# Pairing a minibinder with a strand of a bacterial VOC domain-containing protein

One glutamate stood out in the binding site of this target, a bacterial VOC domain-containing protein. Set in a β-strand between a leucine and an isoleucine, it offered backbone hydrogen bonds and a charged side chain amid nonpolar neighbours. Its partner was a 91-residue minibinder. All structures and binding effects described here were computed, and none was measured experimentally.

Target sequence: MAGPHTGEPNIFVGLHYRDSRAALAWLERAFGFEKTLEIPGPDGNVMHAEMQLGPGIIMLGSGPKDTTTWGANTQGLYVYLPDPDAHFARAKKAGAKIIQQPETTSYGARGYFAHDPEGFLWGFSTYRPQPATV

Starting binder sequence: SAVADSVRRRLLAFFERAGLTPELRAHIEVDIDEGPAFALGFPGAGDRIMLRLRYPDPRNGRRVRAILFFDTREEAEAAIEILRRWAEEAR

Co-folded model of the target and the binder:
Amino acid sequence: MAGPHTGEPNIFVGLHYRDSRAALAWLERAFGFEKTLEIPGPDGNVMHAEMQLGPGIIMLGSGPKDTTTWGANTQGLYVYLPDPDAHFARAKKAGAKIIQQPETTSYGARGYFAHDPEGFLWGFSTYRPQPATV
Amino acid sequence: SAVADSVRRRLLAFFERAGLTPELRAHIEVDIDEGPAFALGFPGAGDRIMLRLRYPDPRNGRRVRAILFFDTREEAEAAIEILRRWAEEAR
């Protein structure tokens, strides 16, 4: 099998929310994600969903928190955006817990950090990680 | 029938949560997939029958995919008939 395609994403974040239906609505409102796939489970919960922001796709599932399986949630999500200040204003209006207001780093990247309602850390910044050079 | 009523209730609940008005129901696209649902890697899918559908997101018009699982082909075919009837009523 060929390796990952150049220019195509091959790493996708999987997020486990206690209330994925609320998370879907919140991520749409606060961060601008748009739902692309929903697989409903019993009782109308969200068994699986996928959401898009620009070219990026995230995956969501539902269930009670189980830190033995899922760990302590010490990882964060990083999102490249050309205009983090406008995004920050949207997120703040939607009630995001701001961890760091927009700042410019010494290397020129502009970004901010926030928690979503279930405590996942999200960073939004103008720095775009680059693959290894030829 | 009781099967159809149960399936109708499920479909109504799903699409009400999706924000679809009766007028937008005409734009739902539906397929039955005869393959096993576990091919998608979801736990508990077993050998259920998949109904793949696409519907317009009322906010932006983009097509959202959904996969509904049914225990029997009778249920899946009831769902298709209900969706076709809703599309006809929306015209």

That glutamate was target E38. The binder's third strand ran alongside it, with the backbone of binder R65 bonded to target T36 and E38, and that of binder I67 to E38. At one end of this pairing, binder phenylalanines covered target I39 and P40. At the other, binder R59, N60 and R62 met the acidic target residues E28 and E34.

Each step made substitutions in the running best binder, initially the starting design.

## Step 1: R59H, R65F and I67K

With R59H, R65F and I67K, predicted binding was weaker. Binder loop residue 59 lost its salt bridge to target E28. On the third strand, F65 kept the backbone bonds but gave up arginine's salt bridge to target E50 and its contact with L37, while binder K67 lay against target L37 and I39. The binder also shifted on the target. The lost charge pairs were a plausible cause, although no substitution was tested alone. The set was dropped.

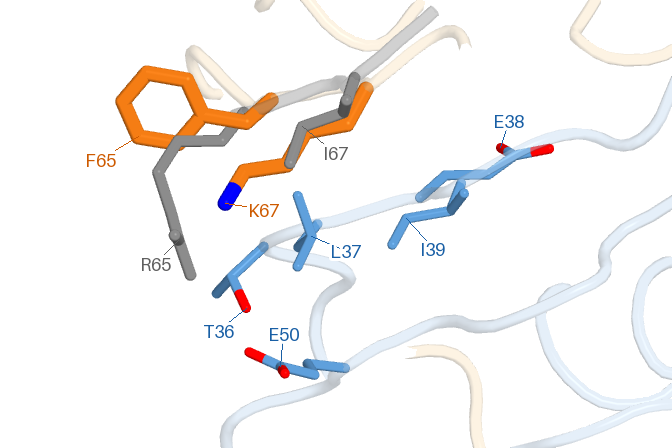
R65F and I67K beside target T36, L37, E38, I39 and E50, with old side chains gray, new ones orange and target residues blue. These views use one predicted model apiece and draw its polar contacts as dashes; the text goes by what most predictions agree on, which may be fewer bonds.

## Step 2: F42L, Y55W and N60W

Together, F42L, Y55W and N60W were expected to reduce affinity. In the binder's loops, F42 had touched target I39 and H48, and N60 had hydrogen-bonded to target E34. Binder Y55, on the second strand, had only grazed target K35 and E38. The variant could not be placed reliably, so crowding by the tryptophans remained a guess, and the starting design stayed.

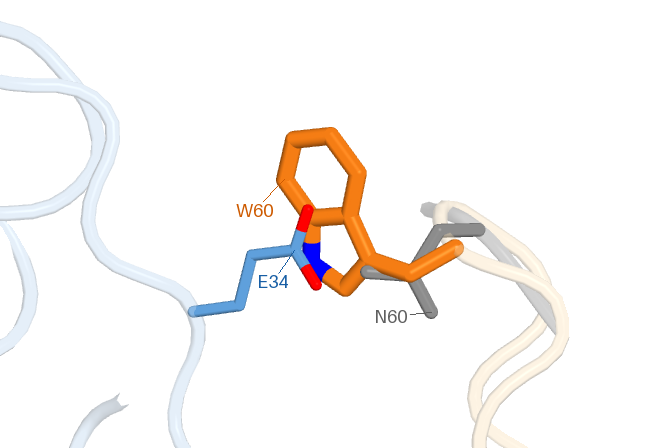
N60W beside target E34.

## Step 3: G35R, N60D and I67V

The combination of G35R, N60D and I67V was expected to hurt binding. Binder loop position 35 had no lasting target contact before or after. Binder D60 replaced a hydrogen bond to target E34 with a nearby negative charge, suggesting repulsion. The smaller V67 retained the backbone bond to target E38 and the contact with I39, while binder F42 lost touch with target H48. These changes were discarded.

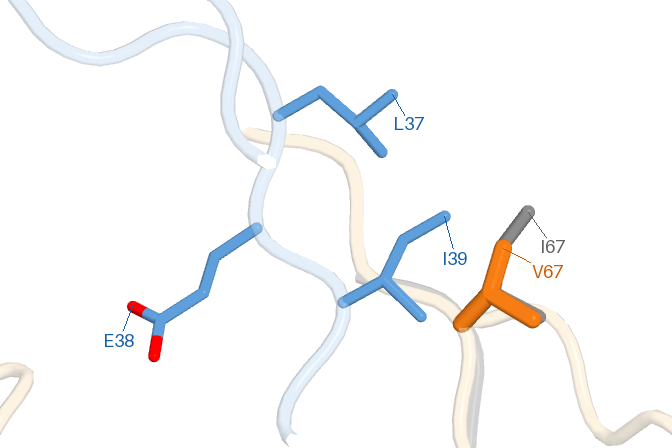
I67V with target L37, E38 and I39.

## Step 4: R17H, F42A and A66N

Predicted binding was far weaker after R17H, F42A and A66N, and none was kept. Binder R17, in the first helix, had rested against target R21 and G44, and binder A66, within the pairing strand, had brushed target L37 and E38. No dependable complex emerged. Removing the F42 ring and introducing asparagine, a poor strand former, could both have contributed.

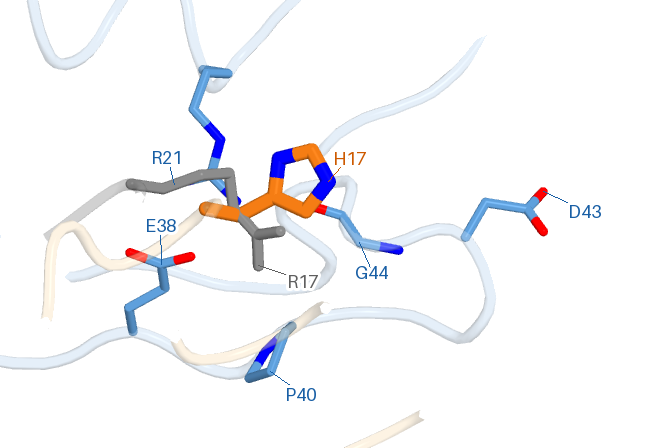
R17H near target R21, E38, P40, D43 and G44.

## Step 5: N60R and R65Y

Introducing N60R and R65Y was expected to reduce affinity. Binder R60 formed salt bridges with target E28 and E34, an apparently good match. Binder Y65 preserved the strand pairing and the contact with target L37, but lost the salt bridge to E50. That loss may have outweighed the new charge pairs, though the effects were not separated. The running best was unchanged.

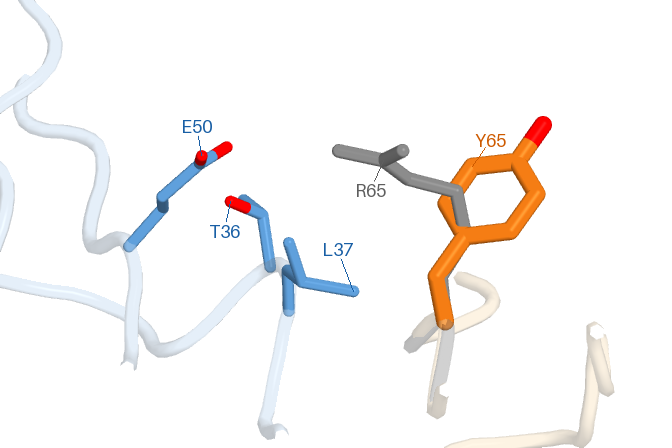
R65Y beside target T36, L37 and E50.

## Step 6: F14Y, R59T and F69R

F14Y, R59T and F69R made predicted binding much weaker and were rejected. Binder F14, in the first helix, had covered target E38 and P40, and binder F69, on the third strand, had covered target I39. Both positions became more polar, while threonine removed the charge that had paired with target E28. Any of these could have mattered, since the new binding geometry was uncertain.

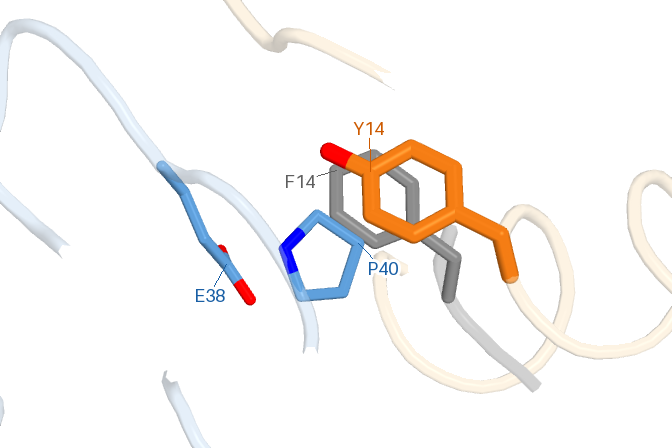
F14Y next to target E38 and P40.

## Step 7: R17Y, N60T and L68F

With R17Y, N60T and L68F, predicted binding was stronger. Binder Y17 stayed against target R21 without arginine's like charge and hydrogen-bonded to target E38. Binder T60 only skimmed target E34, giving up a hydrogen bond. Binder F68 took over leucine's contact with target P40, and binder I67 additionally reached target L37. Aromatic rings often sit well against proline, but this step alone could not assign credit. The variant became the running best.

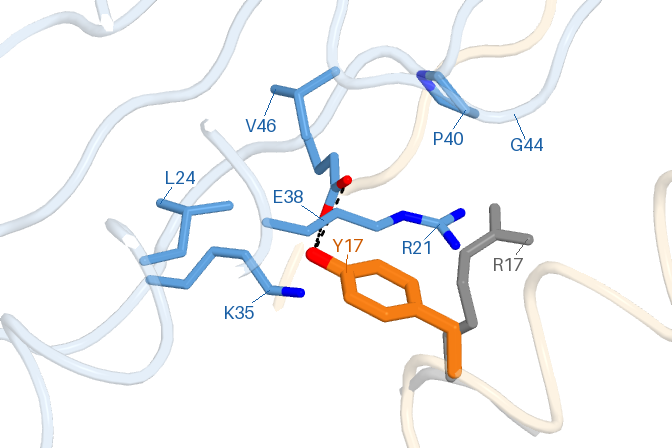
R17Y among target residues including R21, E38 and G44.

## Step 8: F42I

F42I left predicted binding about the same. This binder loop residue exchanged contact with target I39 for contact with M47, apparently an even trade of nonpolar surfaces. The running best kept F42.

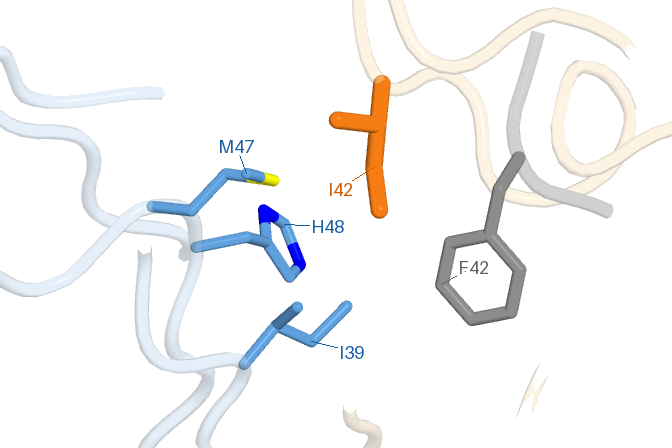
F42I near target I39, M47 and H48, with the old binder laid onto the new pose.

## Step 9: F69W

On its own, F69W was expected to hurt binding. The larger ring on the binder's third strand met target M47 instead of I39. Contact with I39 therefore seemed the more valuable one at this position, and F69 stayed.

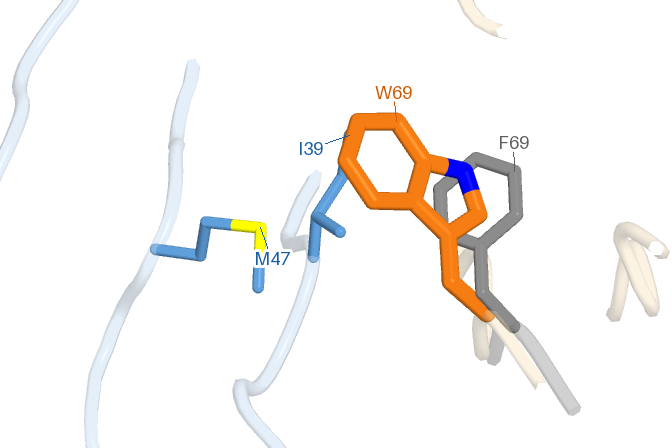
F69W with target I39 and M47.

## Step 10: V64M

V64M was expected to reduce affinity sharply. Binder V64 had nestled against target K35 and T36, just before the paired backbone, and with methionine the binder had no reliable placement. Valine branches at its β-carbon and favors an extended strand, so a long, flexible replacement may have supported the pairing less well. Valine was retained.

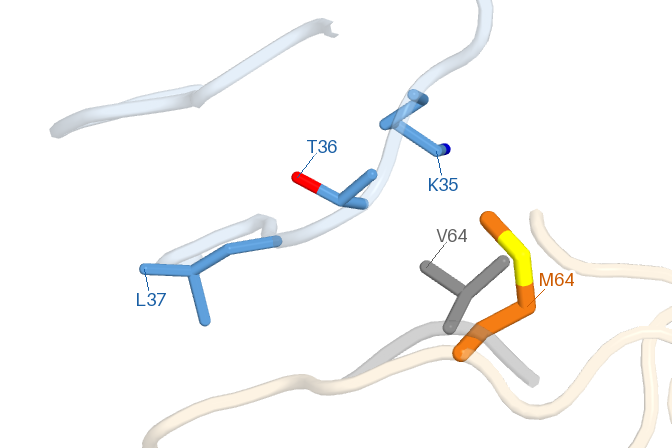
V64M beside target K35, T36 and L37.

## Step 11: V64Y and R65L

Combining V64Y with R65L gave far weaker predicted binding. Tyrosine put a bulky ring where valine had fitted against target K35 and T36, and leucine could not reproduce arginine's salt bridge to target E50. The modelled complex was too uncertain to show which mattered more, and neither was carried forward.

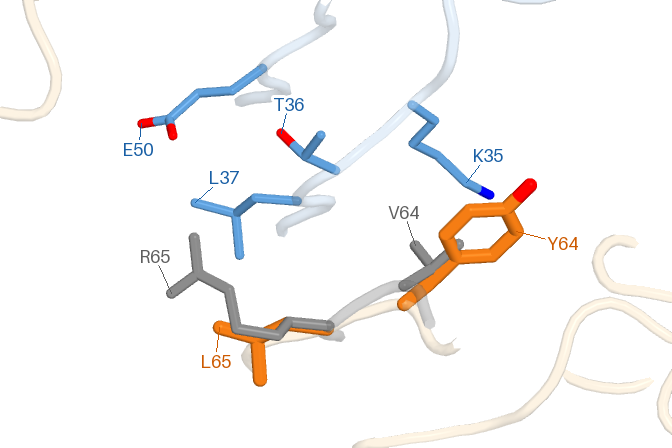
V64Y and R65L with target K35, T36, L37 and E50.

## Step 12: F42L, F68Y and F69Y

The substitutions F42L, F68Y and F69Y were expected to hurt binding. Binder L42 lost phenylalanine's contact with target I39. Binder Y68 still met target P40, Y69 touched target I39 and M47, and binder L40 gained contacts with target M59, L60 and G61. The contacts did not clearly explain the decline, though partly burying hydroxyl groups can be costly. The phenylalanines stayed.

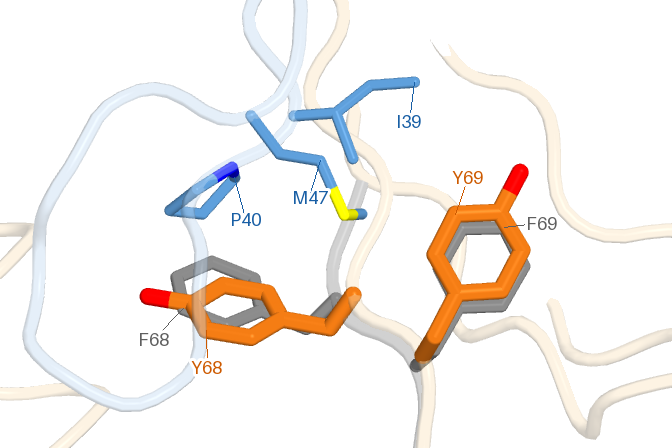
F68Y and F69Y near target I39, P40 and M47.

## Step 13: Y17R and V64I

Together, Y17R and V64I were expected to enhance affinity. Restoring binder R17 gave up tyrosine's hydrogen bond to target E38 and returned a positive charge beside target R21, hardly an obvious benefit. Binder I64 lay against target K35 and T36, as valine had. Isoleucine preserves β-branching and adds a carbon, so it may have filled that space better. The pair entered the running best.

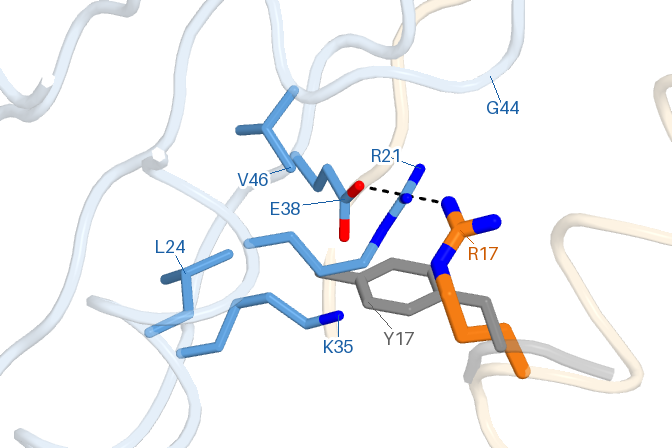
Y17R among target residues including R21, K35 and E38.

## Step 14: R17Y

R17Y alone left predicted binding essentially unchanged. The binder's tyrosine regained its hydrogen bond to target E38 and removed the like charge near R21, yet brought no net gain, so R17 stayed. This pointed to V64I as the source of the improvement in step 13. It also suggested that step 7 owed more to N60T, L68F or both.

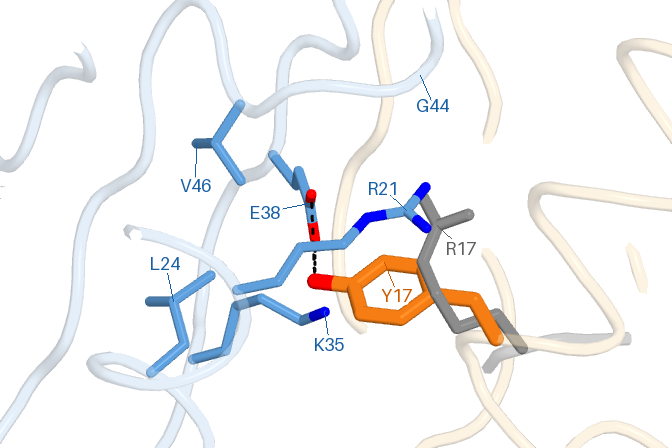
R17Y near target R21, L24, K35 and E38.

## Step 15: R62N, I64W and R65T

Predicted binding was much weaker with R62N, I64W and R65T, all on the binder's third strand. They removed the arginines that had paired with target E34 and E50 and placed a very large ring at the position facing target K35 and T36. No trustworthy arrangement was found. Lost attraction and excess bulk were both plausible causes, and the set was dropped.

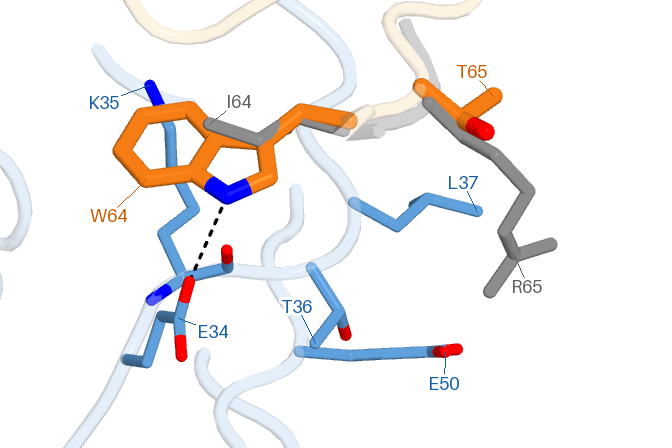
I64W and R65T with target E34, K35, T36, L37 and E50.

## Step 16: I64Y and I67K

I64Y with I67K was expected to reduce affinity greatly. Binder I67 had lain against target L37 and I39, a nonpolar surface unlikely to favor lysine, and position 64 again lost its compact, branched side chain. The variant's contacts could not be established with confidence. Both isoleucines remained in the running best.

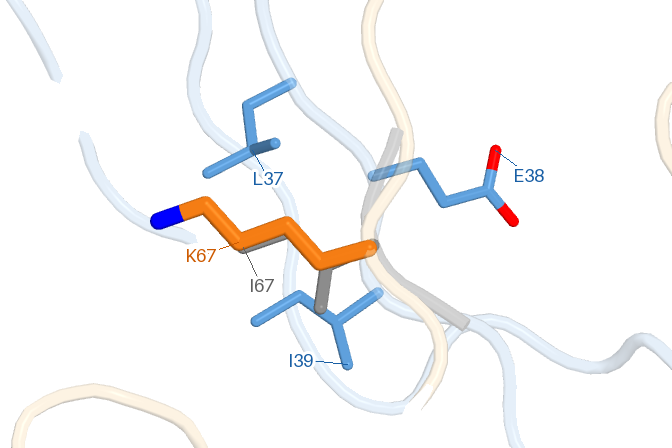
I67K beside target L37, E38 and I39.

## Step 17: F42I and A66P

After F42I and A66P, predicted binding was far weaker, with no well-defined complex. Binder F42 by now made no persistent target contact, and F42I had been neutral in step 8, so suspicion fell on A66P. Although alanine had scarcely met target L37 and E38, it sat between the binder residues that paired with the target's backbone. Proline lacks an amide hydrogen and probably distorted that strand. Neither change was kept.

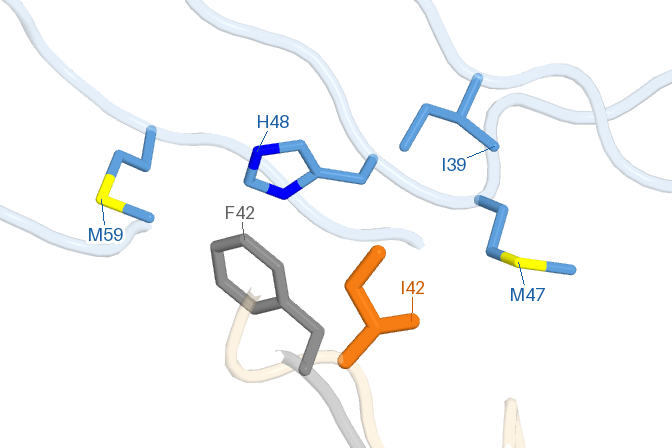
F42I near target I39, M47, H48 and M59.

## Step 18: D57N

On its own, D57N was expected to help binding. Binder D57, on the second strand, had held a negative charge close to target E28. Asparagine removed that charge at nearly the same size and hydrogen-bonded to target E34. Nearby, binder Y55 gained a hydrogen bond to target K35, and binder T60 settled against target E34 with another. Relief of repulsion may have allowed this polar network to form. The substitution was adopted.

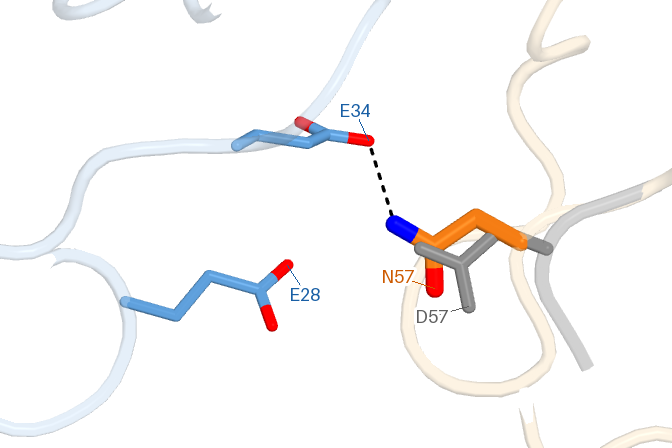
D57N with target E28 and E34.

## The resulting design

The best design overall came from step 18 and differed from the start by D57N, N60T, V64I and L68F. Its predicted binding was far stronger than that of the starting design, and its interface was modelled with confidence.

Final binder sequence: SAVADSVRRRLLAFFERAGLTPELRAHIEVDIDEGPAFALGFPGAGDRIMLRLRYPNPRTGRRIRAIFFFDTREEAEAAIEILRRWAEEAR

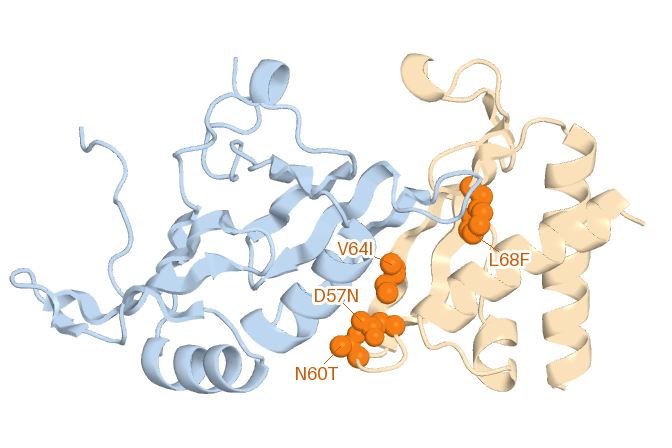
The whole final complex, with the target pale blue, the binder pale orange and side chains that differ from the start as orange spheres.

## What this target wants from a binder

The predictions favored an unbroken binder strand, with positions 65 and 67 bonded to the target backbone along T36 to E38. Binder position 64 gave the clearest preference, a β-branched aliphatic side chain against target K35 and T36. Isoleucine appeared better there than valine, while methionine and every combination containing an aromatic replacement fared far worse.

Over target L37, I39 and P40, the favored binder carried isoleucine at 67 and phenylalanines at 14, 68 and 69. Facing target E28, E34 and E50, it carried arginines at 59, 62 and 65 respectively, supported by neutral hydrogen-bonding residues at 57 and 60. Many of these preferences rested on combined substitutions and were therefore less certain. Binder position 17 accepted arginine or tyrosine, and 42 accepted phenylalanine or isoleucine.

The predictions argued against acidic side chains near target E28 and E34, and against giving up the salt bridge to E50. Within the binder's pairing strand, the residues to avoid were long or bulky ones at 64, tryptophan at 69, and probably proline at 66 and lysine at 67.